The target was the transcriptional regulator HTH-type FeoC domain-containing protein from Turicimonas.

Target sequence: MTLSELKILVQERGQISLKELSLHFGSDESAIEAMMDRWIQKGLVKKVEPTKAQCSGCAFCGDDARFHYEWIGPRVVKFVNK

Starting antibody Fv, with each chain numbered sequentially: VH: QVQLQESGPGLVAPSQSLSITCTVSGFTYTVDPDNWVRQPPGKGLEWLGMINYFGNTFYNSALKSRLSISKDNSKSQVFLKMNSLHTDDTARYYCARLYSGPLAYWGQGTTLTVSS VL: DIVLTQSPASLSASVGETVTITCRASGNAENSVAWYQQKQGKSPQLLVYYAKQLADGVPSRFSGSGSGTQYSLKINSLQPDDFGSYYCQHRGPRTFTFGGGTKLEIK

A model of the two together, with the target as the first chain:
């Protein structure tokens, strides 16, 4: 797991829970939190407090919901097919 | 709606290799990991391994020396290879996709029989 | 590695009864426990995730509970369609483990 892989995954998902990141990379949540601080400091990622309404469709958002991360960096301009 | 479809050889001799393909449709840009699970006849479920979005693989430690999981994102395919087959490897083999943690999407499975 | 011990291994009950299946983890599973139903000849289907969350389309007579090392699946008011096998499953960062299963037979 690298800082770049974390960034890419958050960017591709738009939002993703801390628990889901831990499972995806096989890494402890504390290690992921520490690495995500760099992307938060750079203004590319936002850490969001859990609520049930904001976690709709997220399997980790039940009674034991944890913070999730949102991509707030520049949008990638995609090449549009004709 | 996500669909997973396994395809494999059906019958293989001992000591040979198994190759099974899982073809995924209905999701074109999911980042969720794909898993392989098997079930011997009349027995329980056994996790074999998974492959994440970046191509990193994780294996059941008891089987790791014989397993290889790979993927081709351009074809929406995930591959399982198992070497040095034994009759104990006779089972139904499933691919399954995680969705937000649990195995939410399962293929119908393909049966492998290992017999002389 | 977390080992899941599922009990009972088999269970017979009548339509309308309430049954409980248990899953004991060898260490704290942190509510990362799912339950699957497998009907004869079919693929497993997700019932419950994160110990307590009901999957979409699952009848409310199914419920999950527990925390730490003890988890349960409860089926209220058994229906004929509920017979089959049930599996608990835990996933941590480096672990992926199924329980041994419970075969539910309707009398």
């Amino acid at each position: 797991m690298t800082l770049s892989e974390l960034k890419i995954l958050v960017q591709e998902r738009g939002q993703i829970s801390l628990k889901e990141l831990s499972l995806h990379f096989g890494s402890d949540e504390s290690a992921i939190e520490a690495m995500m601080d760099r992307w938060i400091q750079k203004g590319l990622v936002k850490k969001v407090e859990p609520t049930k309404a904001q976690c709709s469709g997220c399997a980790f958002c039940g009674d034991d919901a944890r913070f999730h991360y949102e991509w707030i960096g520049p949008r990638v301009v995609k090449f549009v097919n004709k | 709606q996500v669909q997973l479809q396994e395809s494999g050889p059906g019958l293989v001799a001992p000591s040979q290799s198994l190759s099974i393909t899982c073809t995924v449709s209905g999701f074109t840009y999911t980042v969720d990991p794909d898993n392989w699970v098997r079930q011997p006849p009349g027995k329980g479920l056994e996790w074999l391994g998974m492959i994440n979005y970046f191509g990193n693989t994780f294996y059941n430690s008891a089987l790791k020396s014989r397993l290889s999981i790979s993927k081709d994102n351009s074809k929406s395919q995930v591959f399982l290879k198992m070497n040095s087959l034994h009759t104990d490897d006779t089972a139904r083999y499933y691919c399954a996709r995680l969705y937000s943690g649990p195995l939410a999407y399962w293929g119908q499975g393909t049966t492998l029989t290992v017999s002389s | 590695d977390i080992v899941l011990t599922q009990s009972p291994a088999s269970l017979s009950a009548s339509v309308g009864e309430t049954v409980t299946i248990t899953c004991r983890a060898s260490g704290n599973a942190e509510n990362s426990v799912a339950w699957y139903q497998q009907k004869q000849g079919k693929s497993p289907q997700l019932l419950v995730y994160y110990a307590k969350q009901l999957a979409d389309g699952v009848p409310s007579r199914f419920s999950g509970s527990g925390s730490g090392t003890q988890y349960s699946l409860k089926i209220n008011s058994l229906q004929p369609d509920d017979f089959g096998s049930y599996y608990c499953q835990h996933r941590g960062p480096r672990t992926f483990t199924f329980g041994g299963g419970t075969k539910l037979e309707i009398k």

All structures and binding outcomes described here were computed, not measured.

## Variant 1

The predicted effect of H:P33Y was negative (H: and L: mark the antibody's heavy and light chains; target residues have no prefix). In the template, meaning the best design so far, this CDR-H1 proline packed against H24. The variant could not be placed reliably, perhaps because tyrosine was too bulky here.

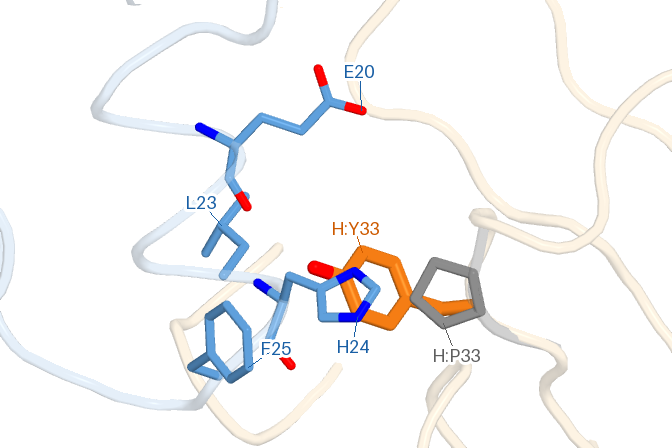
H:P33Y overlaid on the template pose near L23, H24 and F25, with the old side chain gray, the new one orange and target residues blue. These views use one predicted model apiece and draw its polar contacts as dashes; the description keeps to bonds found in a majority of the models.

## Variant 2

Together, H:D32G, H:F54H and L:N31D had a negative predicted effect. H:D32 had formed a salt bridge with R13, H:F54 had packed against E5, I8 and F25, and L:N31 had grazed D64. No dependable pose emerged, and no single substitution could be blamed.

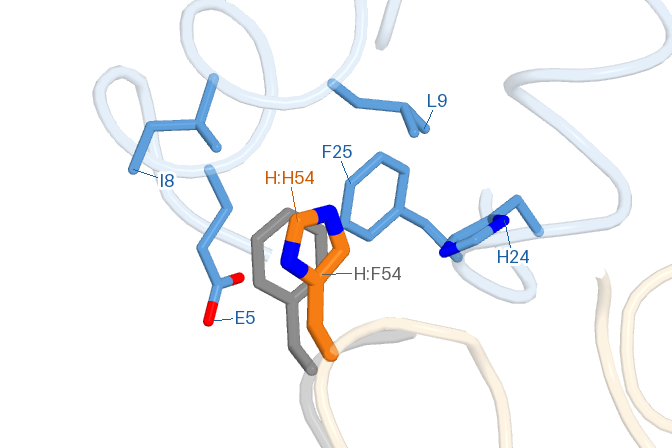
H:F54H overlaid on the template pose near E5, I8 and F25.

## Variant 3

H:D32A alone was also negative in the prediction, leaving the pose uncertain. Alanine removed a like charge near E20 but could not pair with R13, which suggested that the salt bridge outweighed the repulsion.

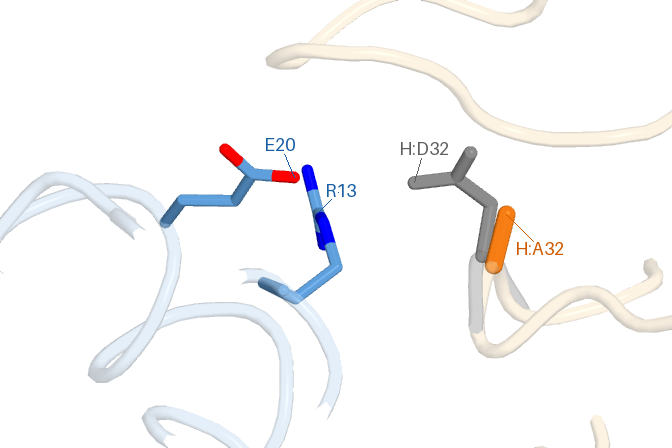
H:D32A overlaid on the template pose near R13 and E20.

## Variant 4

For H:S100Y, in CDR-H3, the predicted effect was neutral. Serine had only brushed E20, whereas tyrosine packed against E20, G57 and C58. However, H:N52 lost its hydrogen bond to the H24 backbone, possibly cancelling the gain.

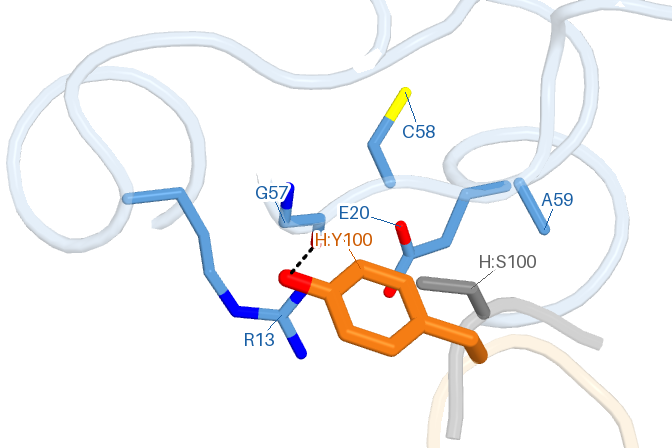
H:S100Y beside E20, G57 and C58.

## Variant 5

H:S100G likewise had a neutral predicted effect. Glycine hydrogen-bonded to E20 through its backbone, so the serine side chain appeared dispensable. The template stayed unchanged.

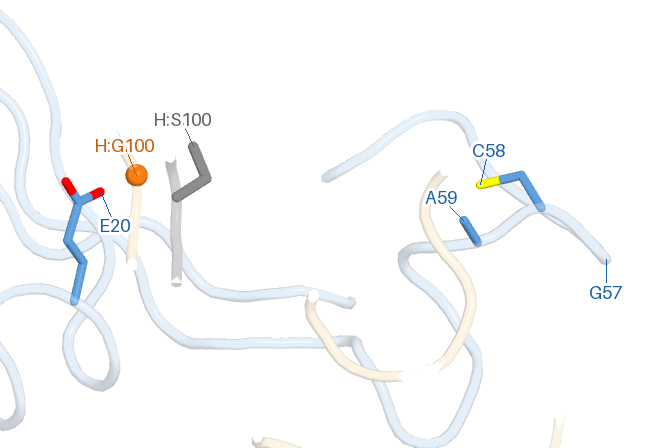
H:S100G beside E20 and A59.

## Variant 6

Combining L:E30D, L:Y50L and L:G92V gave a negative predicted effect and no trustworthy pose. In the template, L:E30 paired with K19, L:Y50 lay against A59 and F60, and L:G92 skimmed L23. A shorter acid, a lost ring or added bulk could each have been responsible.

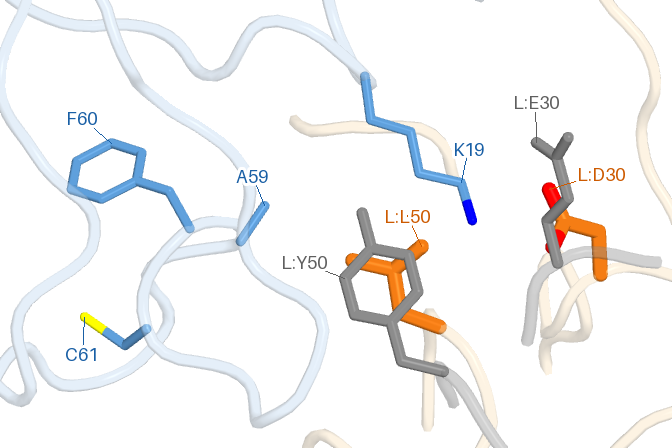
L:Y50L and L:E30D near K19, A59 and F60.

## Variant 7

The predicted effect of H:N56H, in CDR-H2, was positive. Asparagine had hardly reached E5, while histidine hydrogen-bonded to it and packed against both E5 and F25. A ring that can also donate a hydrogen bond probably suited these neighboring acidic and aromatic residues. This variant became the template.

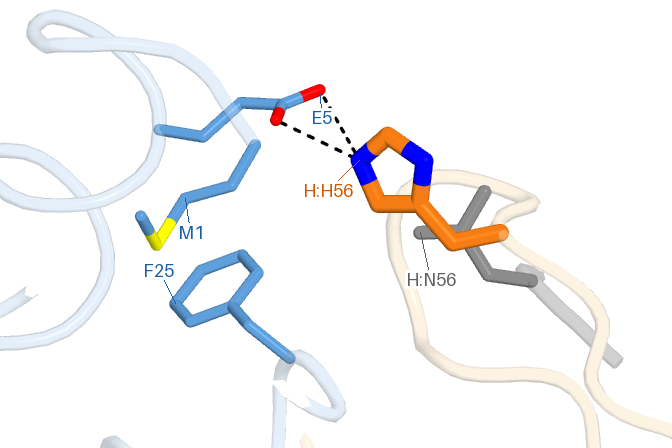
H:N56H beside M1, E5 and F25.

## Variant 8

H:Y29D, H:F54N and L:R91L together were strongly negative in the prediction. H:Y29 had rested on E12, H:F54 on E5, I8 and F25, and L:R91 on L23, whose backbone it also hydrogen-bonded. Placing an acid near E12 or stripping a ring from a hydrophobic patch could have hurt, but the pose was unresolved and the causes inseparable.

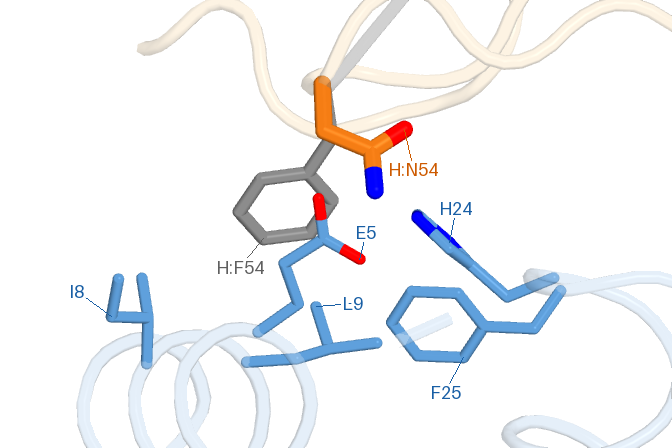
H:F54N overlaid on the template pose near I8, L9 and F25.

## Variant 9

With L:Q53N, the predicted effect was negligible. This CDR-L2 glutamine had made only glancing contact with C58 and A59, and the shorter asparagine made no lasting contact. Little seemed to depend on it.

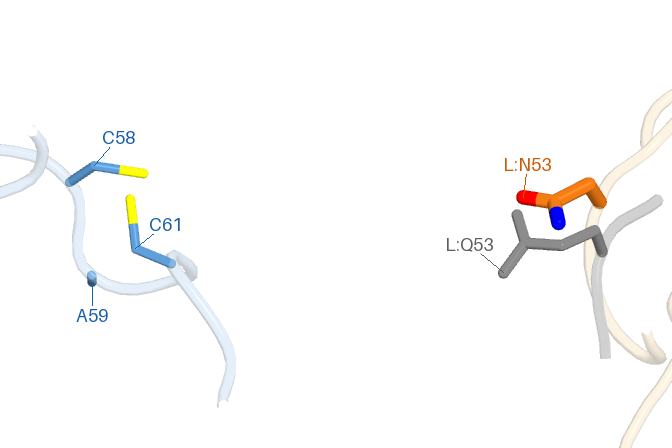
L:Q53N near C58, A59 and C61.

## Variant 10

H:F54Y had a strongly negative predicted effect. Phenylalanine had nestled against E5, I8 and F25, and adding one hydroxyl left no reliable pose. The site was probably too snug or too nonpolar for that group, since burying a hydroxyl without a partner is costly.

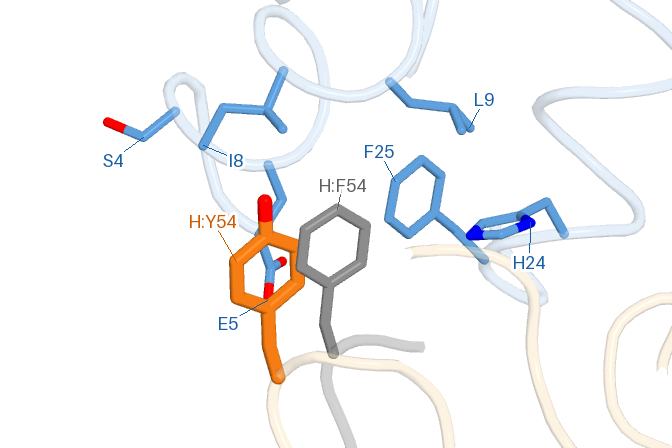
H:F54Y beside E5, I8, L9 and F25.

## Variant 11

For L:P93L, in CDR-L3, the predicted effect was positive. Proline had packed against G26 in the current template, whereas leucine covered S22, G26 and S27. Its longer side chain apparently fitted these small residues well enough to offset the loss of the salt bridge between L:R94 and D28. The substitution was carried forward.

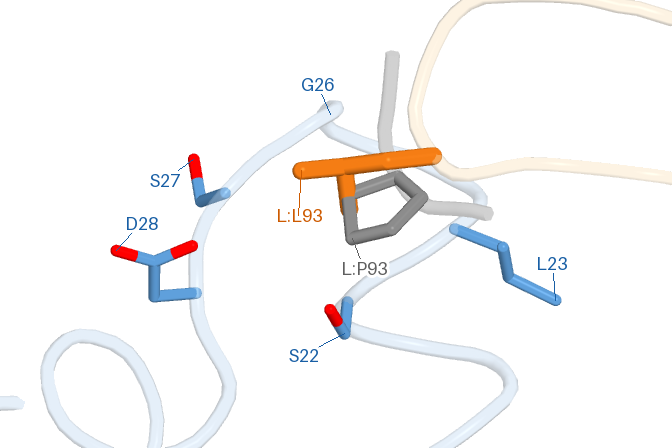
L:P93L beside S22, G26, S27 and D28.

## Variant 12

H:V31L proved neutral in the prediction. Leucine kept valine's packing on L9 and E12, reached I8 and formed a backbone hydrogen bond to E12. The pose shifted, letting H:T30 hydrogen-bond to E12 and H:Y29 meet R13, while L:L93 left S22. The added contacts brought no net benefit, and the template was retained.

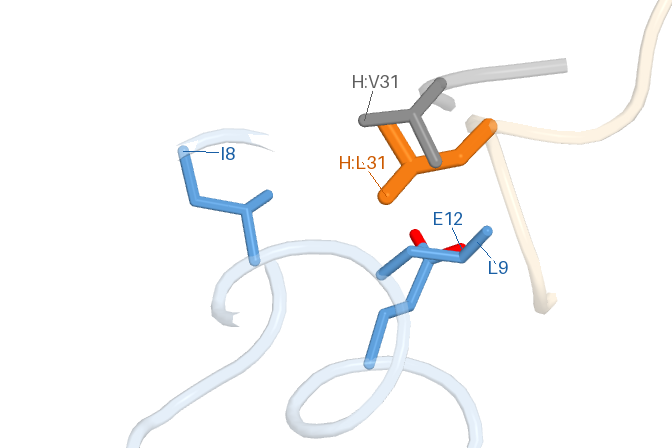
H:V31L beside I8, L9 and E12.

## Variant 13

The predicted effect of H:Y29H was neutral too. Tyrosine had packed against E12 and K78, while histidine only grazed E12. H:V31 gained contact with R13, and L:L93 lost S22. The tyrosine's packing thus looked expendable.

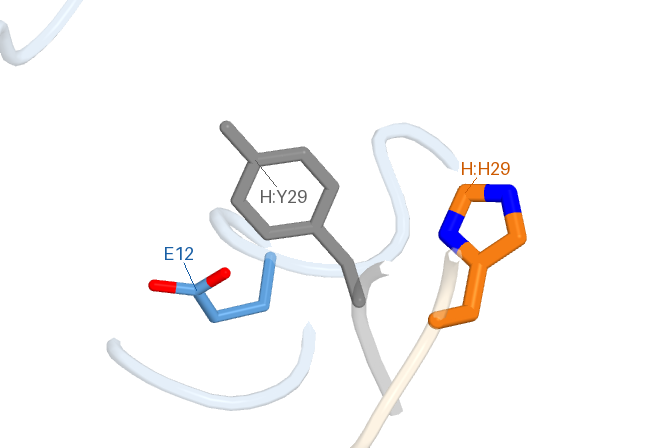
H:Y29H near E12, with the template overlaid on the new pose.

## Variant 14

Introducing H:Y29H, H:P33L and L:K52S together had no appreciable predicted effect. H:H29 brushed E12 and R13, H:L33 traded proline's packing on H24 for light contact with L23 and H24, and neither residue at L:52 engaged the target steadily. In this setting proline was not essential at H:33, consistent with size having been tyrosine's problem.

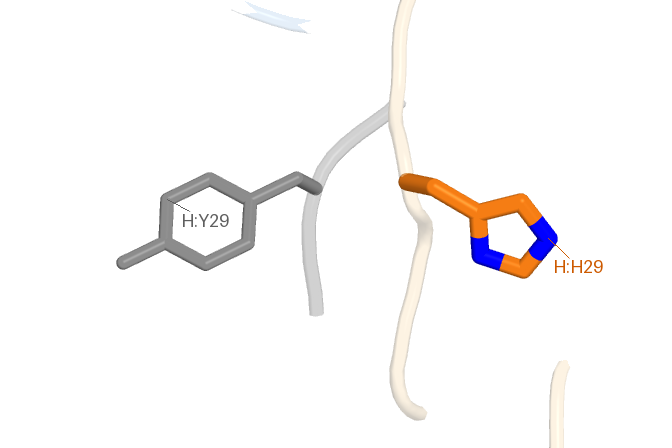
H:Y29H, with the template overlaid on the new pose and no target residue close enough to draw.

## Variant 15

The combination of H:Y29H, H:T30R and L:R91M had a strongly positive predicted effect and became the template. H:H29 gave up tyrosine's contacts, while H:R30 formed a salt bridge with E12 where threonine had had no steady partner. L:M91 lightly touched K19 and L23, replacing arginine's packing on L23. As the pose shifted, H:V31 and H:Y99 met R13, H:F54 reached L9, and H:N52 stopped packing on H24.

Because H:Y29H alone had been neutral, the other two substitutions were the likelier contributors. The new salt bridge and the removal of a positive charge near K19 were both plausible reasons, but neither was tested alone.

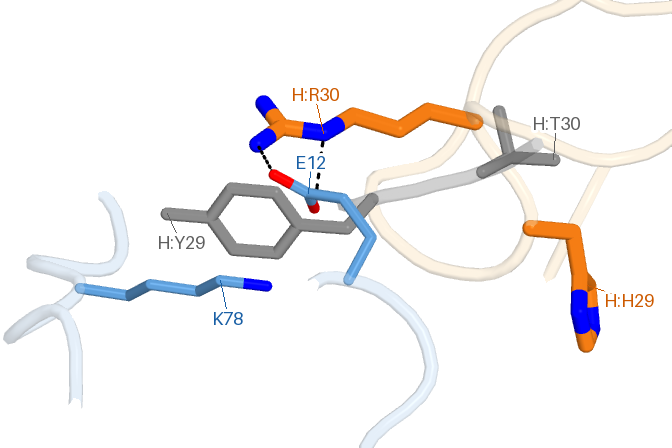
H:Y29H and H:T30R with E12 and K78, the previous template overlaid on the new pose.

## Variant 16

H:S100R came out neutral in the prediction. Arginine preserved serine's backbone hydrogen bond to E20 and packed against A59, but brought a like charge close to R13. As with tyrosine and glycine, the side chain's identity seemed to matter little.

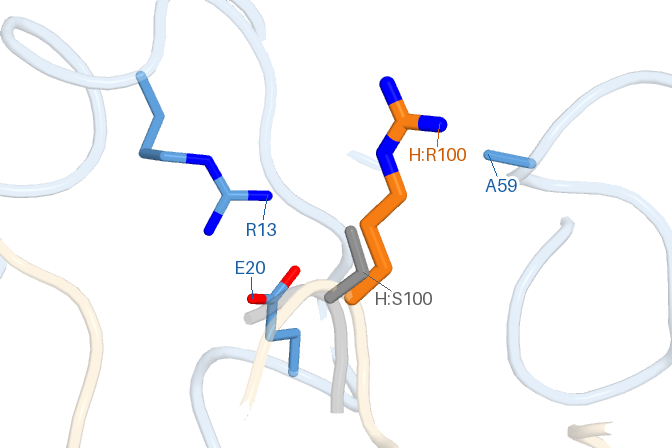
H:S100R beside R13, E20 and A59.

## Variant 17

The predicted effect of L:Q53E was neutral. Neither side chain held a steady target contact. Elsewhere, L:L93 gained packing on D28 and H:R30 lost its salt bridge with E12, a reason not to credit that bridge alone for the earlier gain.

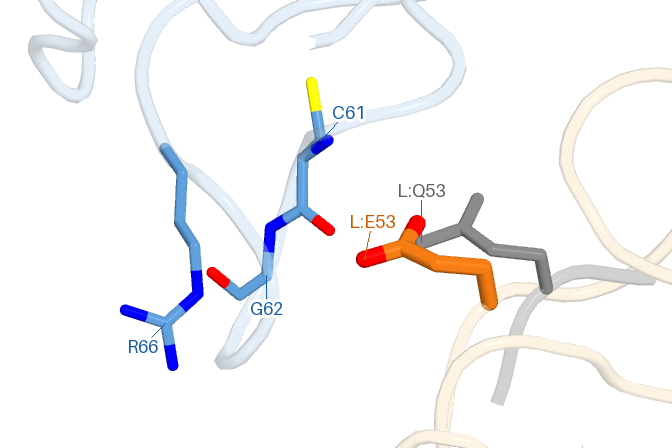
L:Q53E near C61, G62 and R66.

## What the predictions favored

Variant 15 was the best design overall, carrying H:Y29H, H:T30R, H:N56H, L:R91M and L:P93L. Its predicted binding was far better than that of the starting antibody, and its interface was modelled with confidence.

Final sequence: VH: QVQLQESGPGLVAPSQSLSITCTVSGFTHRVDPDNWVRQPPGKGLEWLGMINYFGHTFYNSALKSRLSISKDNSKSQVFLKMNSLHTDDTARYYCARLYSGPLAYWGQGTTLTVSS VL: DIVLTQSPASLSASVGETVTITCRASGNAENSVAWYQQKQGKSPQLLVYYAKQLADGVPSRFSGSGSGTQYSLKINSLQPDDFGSYYCQHMGLRTFTFGGGTKLEIK

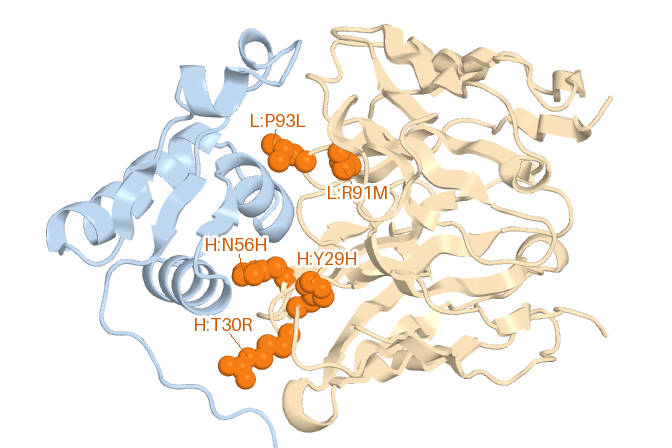
The final complex, with the target pale blue, the antibody pale orange and the side chains that differ from the start as orange spheres.

The predictions favored a CDR-H2 that covered the target's helical patch of E5, I8, L9 and F25, with phenylalanine at H:54 and a hydrogen-bonding histidine at H:56. In CDR-H1 they favored an acid at H:32 facing R13 and a modest nonpolar residue at H:33 beside H24. Arginine at H:30 facing E12 and methionine at L:91 near K19 were favored only as part of a combination.

On the light chain, leucine was preferred to proline at L:93, over S22, G26 and S27. L:N31, L:S32, L:Y50 and L:K52 completed the modelled interface around K19, F60, D63 and D64, though their individual worth was untested. H:100 and L:53 tolerated every substitution tried without benefiting. The clearest changes to avoid were adding a hydroxyl at H:54, removing the acid at H:32 and placing a bulky tyrosine at H:33.